The starting design was a 93-residue minibinder that laid its first two strands across a largely helical surface of its target, a tryptophan repeat gene family protein from a Candidatus Woesearchaeota archaeon. Every structure and outcome described here was predicted, and none rests on a binding measurement.

Target sequence: MKKLTPEQIENIRKDPNKWDWQDLSIIYKLTESFIKEFQDRVDWWAVSANQELSEDFIREFQDKVYWGWTSYYKQLSEDFIREFQDKVDWYRLVNSQKFSESFFLEFKNKLFHEEYFKNCCYYKNYHNIKHFLKYGMKLDDDLKKCLIR

Starting binder sequence: MLRVLVKFLDDGTAEAKAGDDVYEVDVNARTPEGRVAVAVAKVRALKDADVEDVVVDAEGGRATVRTKDGRRYTAKVRSFPSPDLAIVDLERV

A model of the two together, with the target as the first chain:
């Protein structure tokens, strides 16, 4: 990703309407302070997909971030996921995260579904696959072929 | 002109954003070279939208969009800002 120069940032501040905010949110690496300054202009779908965001920043902007990409791309602590359990995309998390066994069991009702297991296998998240297998999920022939080289 | 962003996932699906609306898109085809060609996807609008189908052929530079009211659009792939992201411009036919 490109970086904004200090001159470009100053020009953006002078006339923010002159700039294409979707392109800025996709093409440039943006700091959290810049995103916060222009929170009503940035494309939050693109920011969530492409920018590095801390958990504290995501918490502050929980009503603006796109939780689909936040769940897909970010490594999130289990405490953070628990705090935002009604906002996160559990289907995407099972692919992107490595859950402790205790966390997996705590959220078994959200996680322990055949479709989530199959998706986890496609992403080869062996850490979470072990939890599914331990608690009764079975590999069918198609999934075995997917996992075996 | 309507801009559509298409973000491709590793499981062979994609997500499209048109204006403020987001759609899940199934990617049904790849070129022999492995580049993504979005053929036809089941569009499940995350918000109320009139878009019924979105098909994006990134290599051909063509796409069609059909709305529930029968409007049709042609599309041009503007660029790939990253290997998994396409910018597509739609123009009503």

Along the binder's first strand, Leu5, Lys7 and Leu9 rested on a stretch of the target formed by Ile26, Trp45, Trp69, Tyr72 and Tyr73. Salt bridges surrounded it: binder Arg3 paired with target Asp20 and Asp23, Arg78 with Asp23, Lys17 with Asp43, and Glu15 with Arg92. Each variant was compared with the best design up to that point, called the working design.

The V4I variant's predicted grip on the target was looser than before. Binder Val4, on the first strand, had made no lasting contact with the target, yet with isoleucine there the complex could not be modelled reliably. The contacts do not explain this, and the starting design stayed.

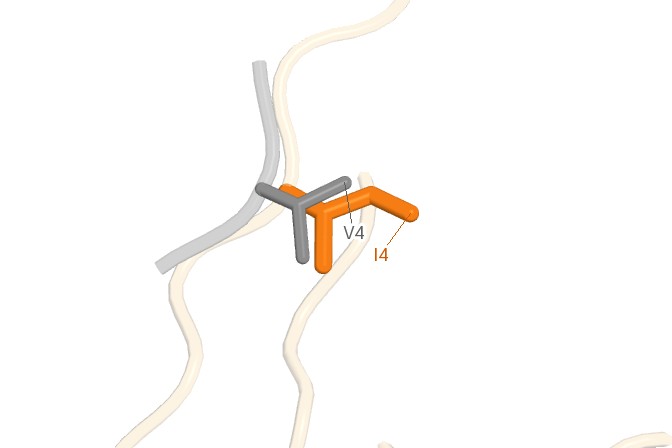
V4I, with no target residue near enough to draw; close-ups show old side chains in gray, new ones in orange and target residues in blue. Only one of the repeated predictions is pictured each time, with dashes for its possible hydrogen bonds; the description keeps to bonds found in a majority of the models.

Our calculations indicated that R3K+K7F+V55E favored complex formation. Binder Lys3 kept arginine's salt bridges to target Asp20 and Asp23 and its hydrogen bond to Gln22, while position 55, on the fourth strand, stayed out of the interface. Phe7 gave up lysine's hydrogen bond to target Asn50 but lay against Trp45, Ala49, Asn50, Trp69 and Tyr73. A ring plausibly suits these aromatic surroundings better than a charge does, although no mutation was tested alone. All three entered the working design.

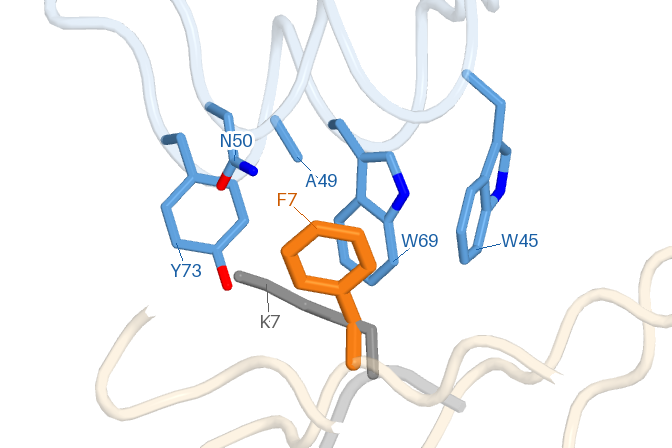
K7F among target Trp45, Ala49, Asn50, Trp69 and Tyr73.

Next came L5V, and the binder's modelled hold became much tighter. Valine touched the same target residues as leucine had: Gln22, Ile26 and Trp45. Farther along, the backbone of binder Asp10 gained a hydrogen bond to target Tyr122. Valine is compact and favors strands, so it may have let the sheet settle more comfortably against the target. L5V was carried forward.

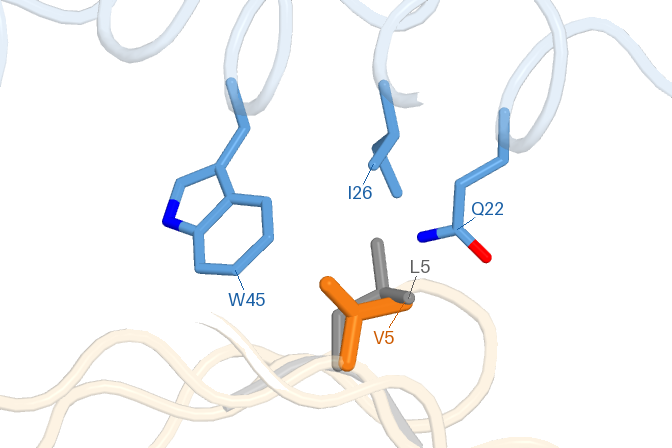
L5V beside target Gln22, Ile26 and Trp45.

With D84L, the predicted grip loosened. Binder Asp84, in a loop, had hydrogen-bonded to target Tyr73, which a leucine side chain cannot do, and Leu84 found no stable partner. Binder Asp10 and Asp11 also lost touch with target Tyr122. Giving up a polar contact without any packing in return may account for the decline, and the mutation was dropped.

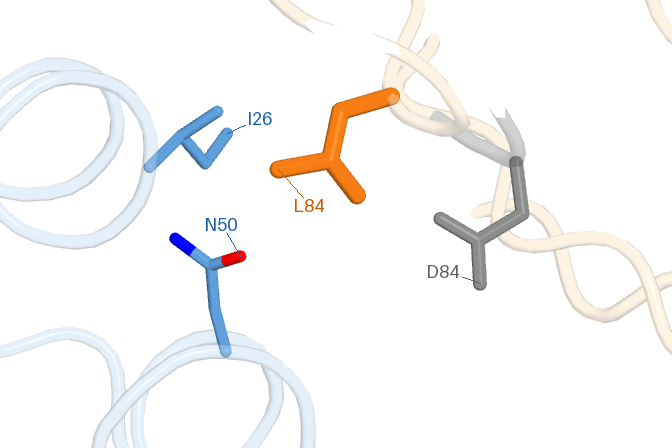
D84L near target Ile26 and Asn50, with the old binder laid onto the new pose.

The calculations showed D10P+A58L+P83R disfavoring complex formation. Binder Pro10 still leaned on target Tyr123, but the backbone hydrogen bonds to Tyr72 and Tyr122 disappeared, as did those from binder Asp11 to target Tyr123 and from Asp84 to Tyr73. Proline restricts a loop's shape and has no backbone NH to donate. Loop positions 58 and 83 made no regular target contact before or after, but the blame cannot be assigned to any one mutation. The working design was unchanged.

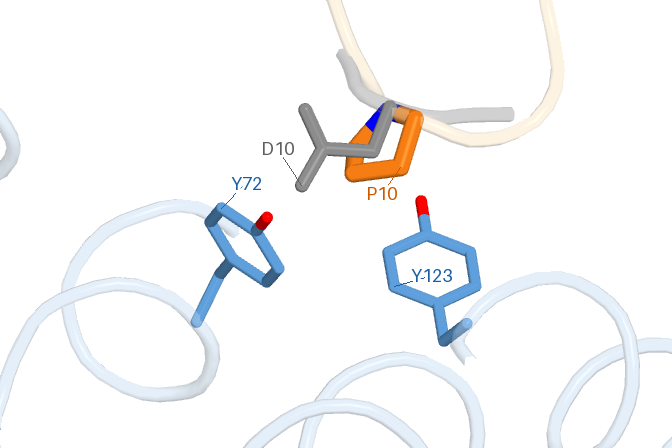
D10P with target Tyr72 and Tyr123.

For R44Y+K47R+P83R, the computed effect was a tighter hold. None of these binder positions, 44 in the helix and 47 and 83 in loops, engaged the target consistently in either design. Binder Asp10 and Asp11 even lost their contacts with target Tyr122, suggesting that those were dispensable. The interface offers no explanation for the gain, and all three mutations joined the working design.

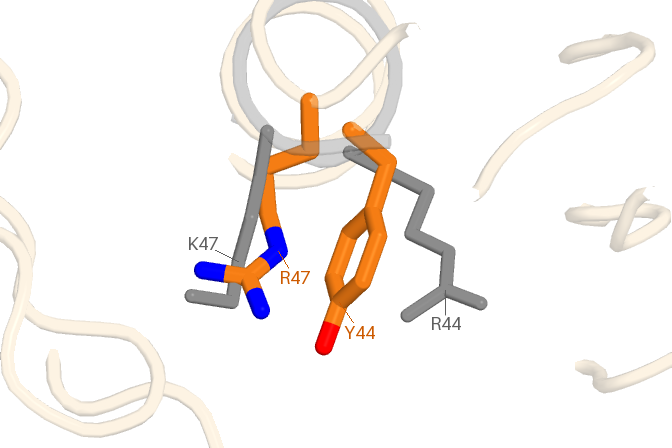
R44Y and K47R, with no target residue close enough to be shown.

The A16M variant was predicted to grip less tightly. Binder Ala16, on the second strand, only grazed target Trp45, and methionine did no more. The longer side chain brought no new interaction, though the contacts leave its cost unexplained. Alanine stayed.

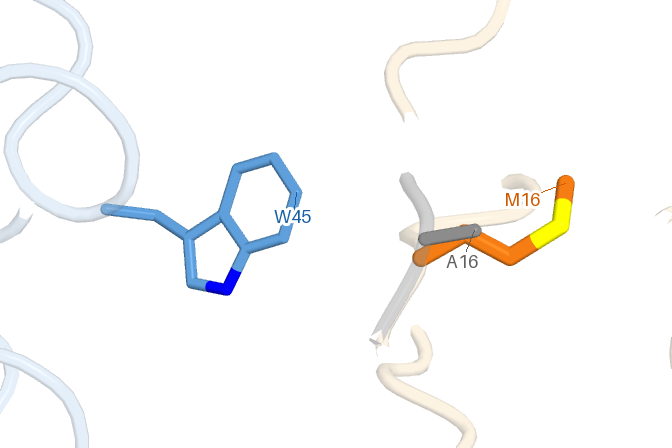
A16M near target Trp45.

Our calculations indicated that L9Y strongly disfavored complex formation. Binder Tyr9 kept leucine's contacts with target Trp69 and Tyr72 and also reached Arg92. Around it, Asp11 gained a salt bridge to target Arg92 and Glu15 a hydrogen bond to Trp69, but Phe7 left Tyr73 and Glu15 left Tyr66. The larger ring seems to have pushed its neighbors out of a better arrangement, so Leu9 was retained.

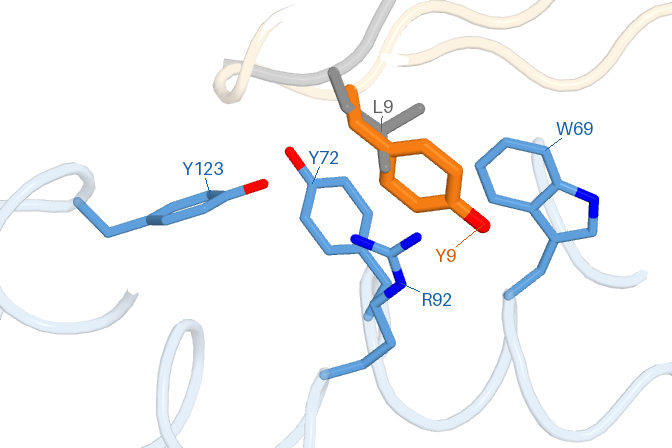
L9Y with target Trp69, Tyr72, Arg92 and Tyr123.

Under E15D+K17M+I87V, the modelled hold was far looser, and no dependable binding pose emerged. Binder Glu15 had hydrogen-bonded to target Trp45 and Tyr66, lain against Tyr66 and Trp69, and paired with Arg92. Aspartate keeps the charge with less reach. Methionine cannot reproduce binder Lys17's salt bridge to target Asp43, and valine shortens Ile87, which had touched target Ile27. Any of these could have mattered, and none was kept.

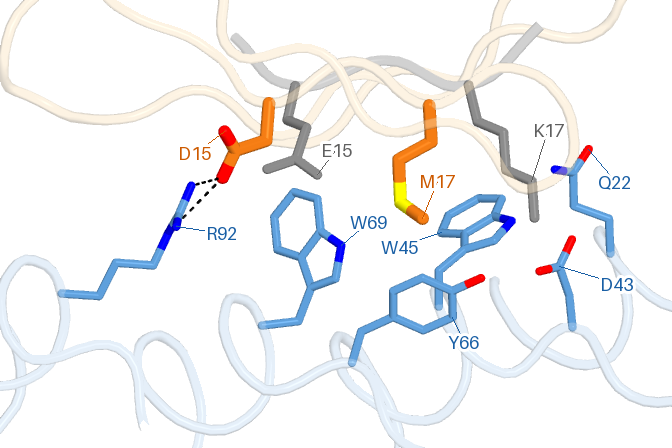
E15D and K17M with target Gln22, Asp43, Trp45, Tyr66, Trp69 and Arg92.

The F7V+L9K+D11E variant's predicted grip was much weaker. Binder Val7 still met target Trp45, Trp69 and Tyr73 but no longer reached Ala49. Lys9 lost target Tyr72 and brought a positive charge close to Arg92. In the adjoining loop, Glu11 merely brushed target Tyr122 where Asp11 had rested on Tyr123, and Asp10 lost its backbone hydrogen bond to Tyr72. Thinner packing and charge repulsion probably both contributed, and the set was discarded.

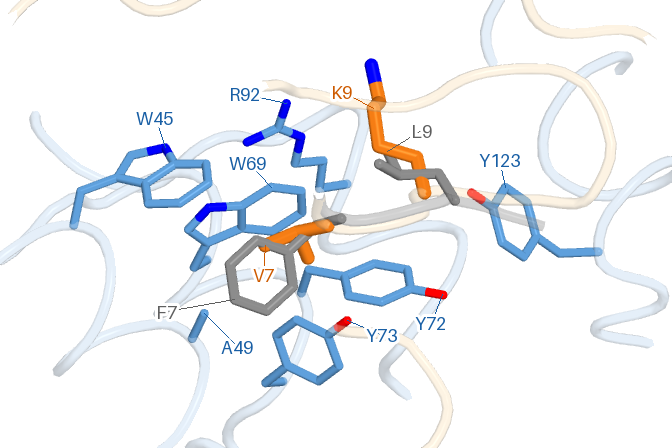
F7V and L9K with target Trp45, Ala49, Trp69, Tyr72, Tyr73, Arg92 and Tyr123.

In the calculations, L9E+A16M+E24I weighed heavily against complex formation. Binder Glu9 stayed on target Trp69 and Tyr72 while adding a salt bridge to Arg92 and a hydrogen bond to Tyr123. Met16 again skimmed target Trp45, and Ile24, on the third strand, lost glutamate's faint contact with Arg92. Binder Pro81 and Ile87 came away from target Ile26 and Ile27. Burying a charge among aromatic rings may cost more than a salt bridge repays, but A16M had already been unfavorable alone, so Glu9's share is uncertain. The working design stood.

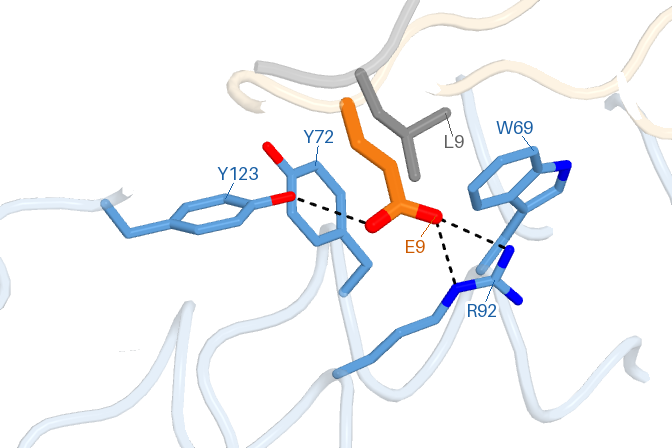
L9E with target Trp69, Tyr72, Arg92 and Tyr123.

The effect of R78L on the predicted hold was a large loosening. Binder Arg78, on the sixth strand, had formed a salt bridge with target Asp23, whereas leucine found nothing to engage. Binder Lys3 also lost its hydrogen bond to target Gln22, and Ile87 its contact with Ile27. This single mutation suggests that the salt bridge secured that whole end of the interface. Arginine remained.

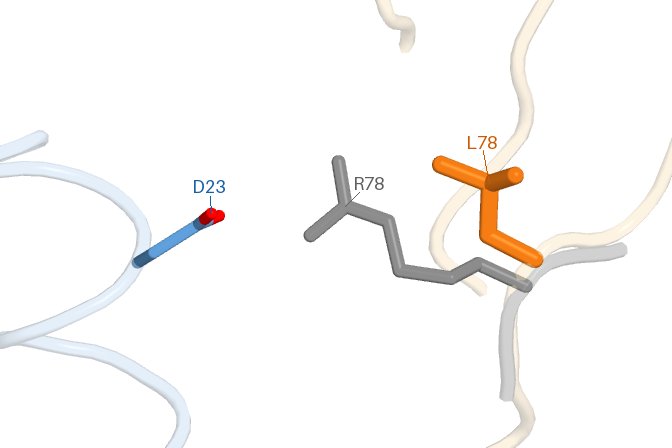
R78L beside target Asp23.

With V5A+D10E+E15N, the computed grip was far looser, and the binder could not be placed with confidence. Alanine offers less surface than binder Val5 had presented to target Gln22, Ile26 and Trp45. Asparagine lacks both Glu15's length and the charge that paired with target Arg92. Glu10 lengthened a loop residue that had contacted target Tyr72 and Tyr123. Their effects could not be separated, and all were left behind.

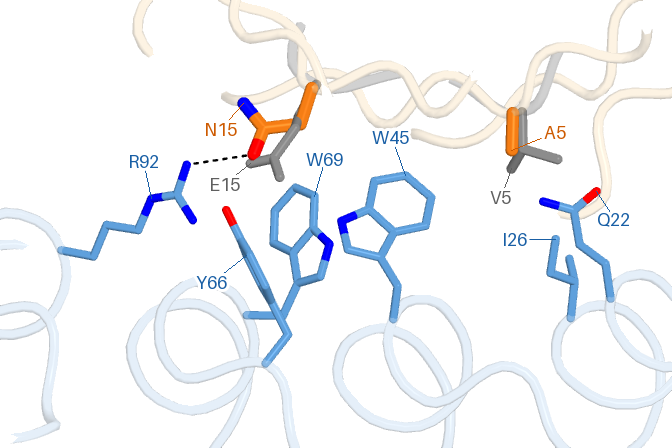
E15N and V5A with target Gln22, Ile26, Trp45, Tyr66, Trp69 and Arg92.

Our calculations indicated that K3H disfavored complex formation. Binder His3 preserved the hydrogen bond to target Gln22 but lost the salt bridges to Asp20 and Asp23. Histidine is shorter and mostly uncharged at neutral pH, so this acidic patch appears to prefer the long, positive side chain of lysine or arginine. Lys3 was kept.

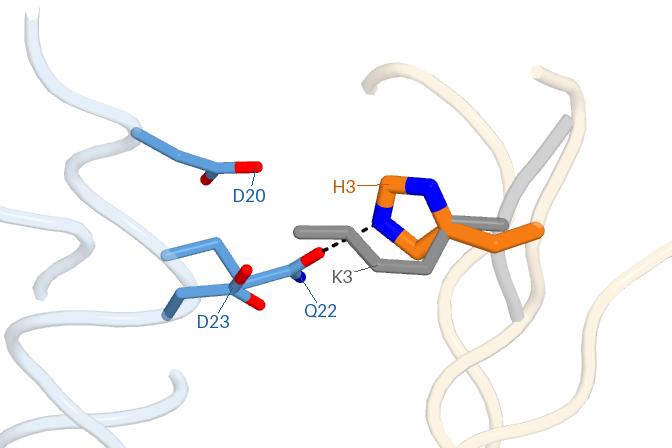
K3H with target Asp20, Gln22 and Asp23.

After D10R+E15P+K17L, the modelled hold was much weaker, with no trustworthy pose to inspect. Proline removes binder Glu15's polar side chain and tends to disrupt strands, while leucine cannot replace Lys17's charge opposite target Asp43. Arg10 reversed the charge of the loop residue beside target Tyr72 and Tyr123. Which mattered most is unknown, and the variant was set aside.

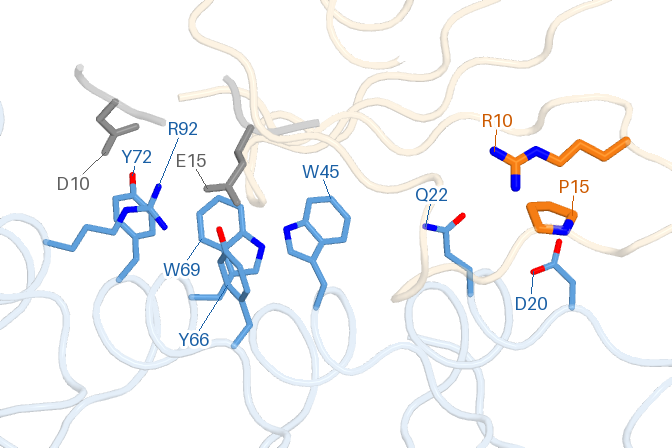
E15P and D10R with target Asp20, Gln22, Trp45, Tyr66, Trp69, Tyr72 and Arg92, the variant being laid onto the earlier design's pose.

The D10P+E24N+R66V variant's predicted grip was about the same as before. Binder Pro10 again lost the backbone hydrogen bond to target Tyr72 while staying against Tyr123. Asn24 grazed target Arg92 as glutamate had, and position 66, on the binder's fifth strand, remained out of contact. That hydrogen bond therefore seems expendable in this setting, unless the other mutations compensated. With no clear gain, the working design was retained.

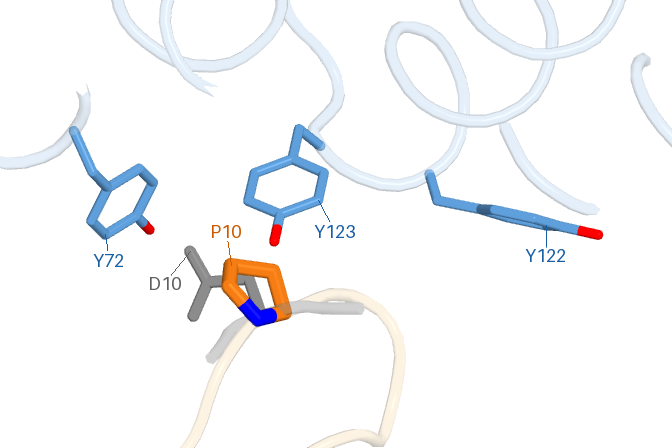
D10P with target Tyr72, Tyr122 and Tyr123.

By calculation, E15W strongly disfavored complex formation. Binder Trp15 lay against target Gly68, Trp69 and Arg92, but glutamate's hydrogen bonds to Trp45 and Tyr66 and its salt bridge to Arg92 were gone. Binder Asp11 took up a salt bridge with that arginine, and Phe7 slipped off target Tyr73. Although aromatic residues line this spot, their polar groups and the nearby positive charge apparently suit a carboxylate better than another ring. Glu15 stayed.

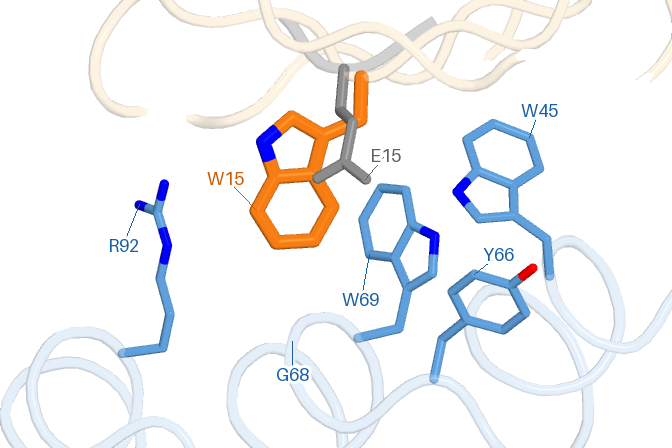
E15W with target Trp45, Tyr66, Gly68, Trp69 and Arg92.

For L9V+E15H+R78M, the predicted hold was far looser, and modelling yielded no reliable arrangement of the complex. Valine shortens binder Leu9, which had rested on target Trp69 and Tyr72. His15 and Met78 remove the charges that had paired with target Arg92 and Asp23. The result agreed with the earlier single mutations at these positions without singling out a cause, and the variant was not adopted.

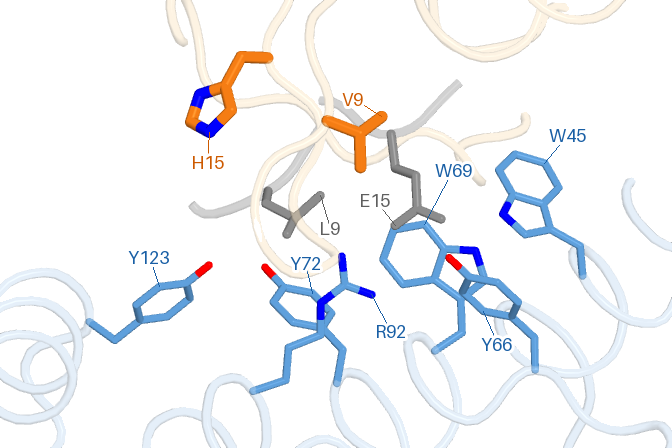
E15H and L9V with target Trp45, Tyr66, Trp69, Tyr72, Arg92 and Tyr123, the variant being laid onto the earlier design's pose.

The best design overall was thus R3K+L5V+K7F+R44Y+K47R+V55E+P83R. It was predicted to bind far better than the starting design, and its interface was modelled with confidence.

Final binder sequence: MLKVVVFFLDDGTAEAKAGDDVYEVDVNARTPEGRVAVAVAKVYALRDADVEDVEVDAEGGRATVRTKDGRRYTAKVRSFPSRDLAIVDLERV

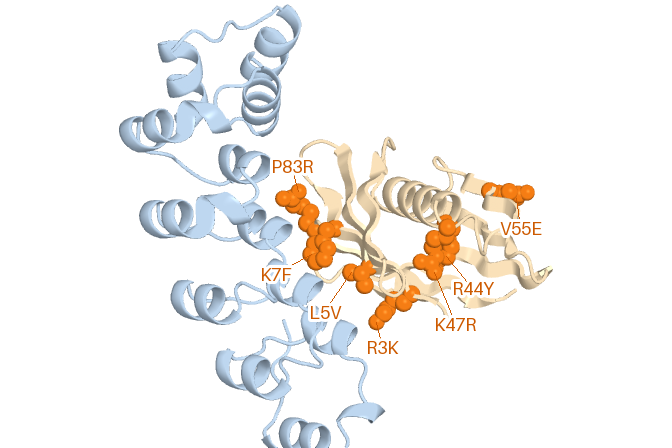
The whole final complex, with the target in pale blue, the binder in pale orange and side chains that differ from the start as orange spheres.

For this target, the predictions favor a strand of well-fitted nonpolar side chains. Compact Val5 suits target Gln22, Ile26 and Trp45, and gave the only gain traceable to one mutation. Phe7 fits among target Trp45, Ala49, Trp69 and Tyr73, though its benefit was never isolated. Leu9 belongs against target Trp69 and Tyr72, where variants with larger, smaller or charged replacements all fared much worse. Binder Val22, Pro81 and Ile87 extend the packing to target Trp45, Ile26 and Ile27, while the loop at Asp10 and Asp11 meets Tyr123.

Around that core, the predictions favor complementary charges: lysine or arginine at binder position 3 for target Asp20 and Asp23, Arg78 for Asp23, and Glu15 for Arg92 and the polar groups of Trp45 and Tyr66. Lys17 opposite target Asp43 also looks worth keeping, although it was only changed together with Glu15. The predictions argue against neutralizing these charges, making position 84 hydrophobic, or adding bulk at positions 4, 9 and 16, even when a larger residue offers new contacts.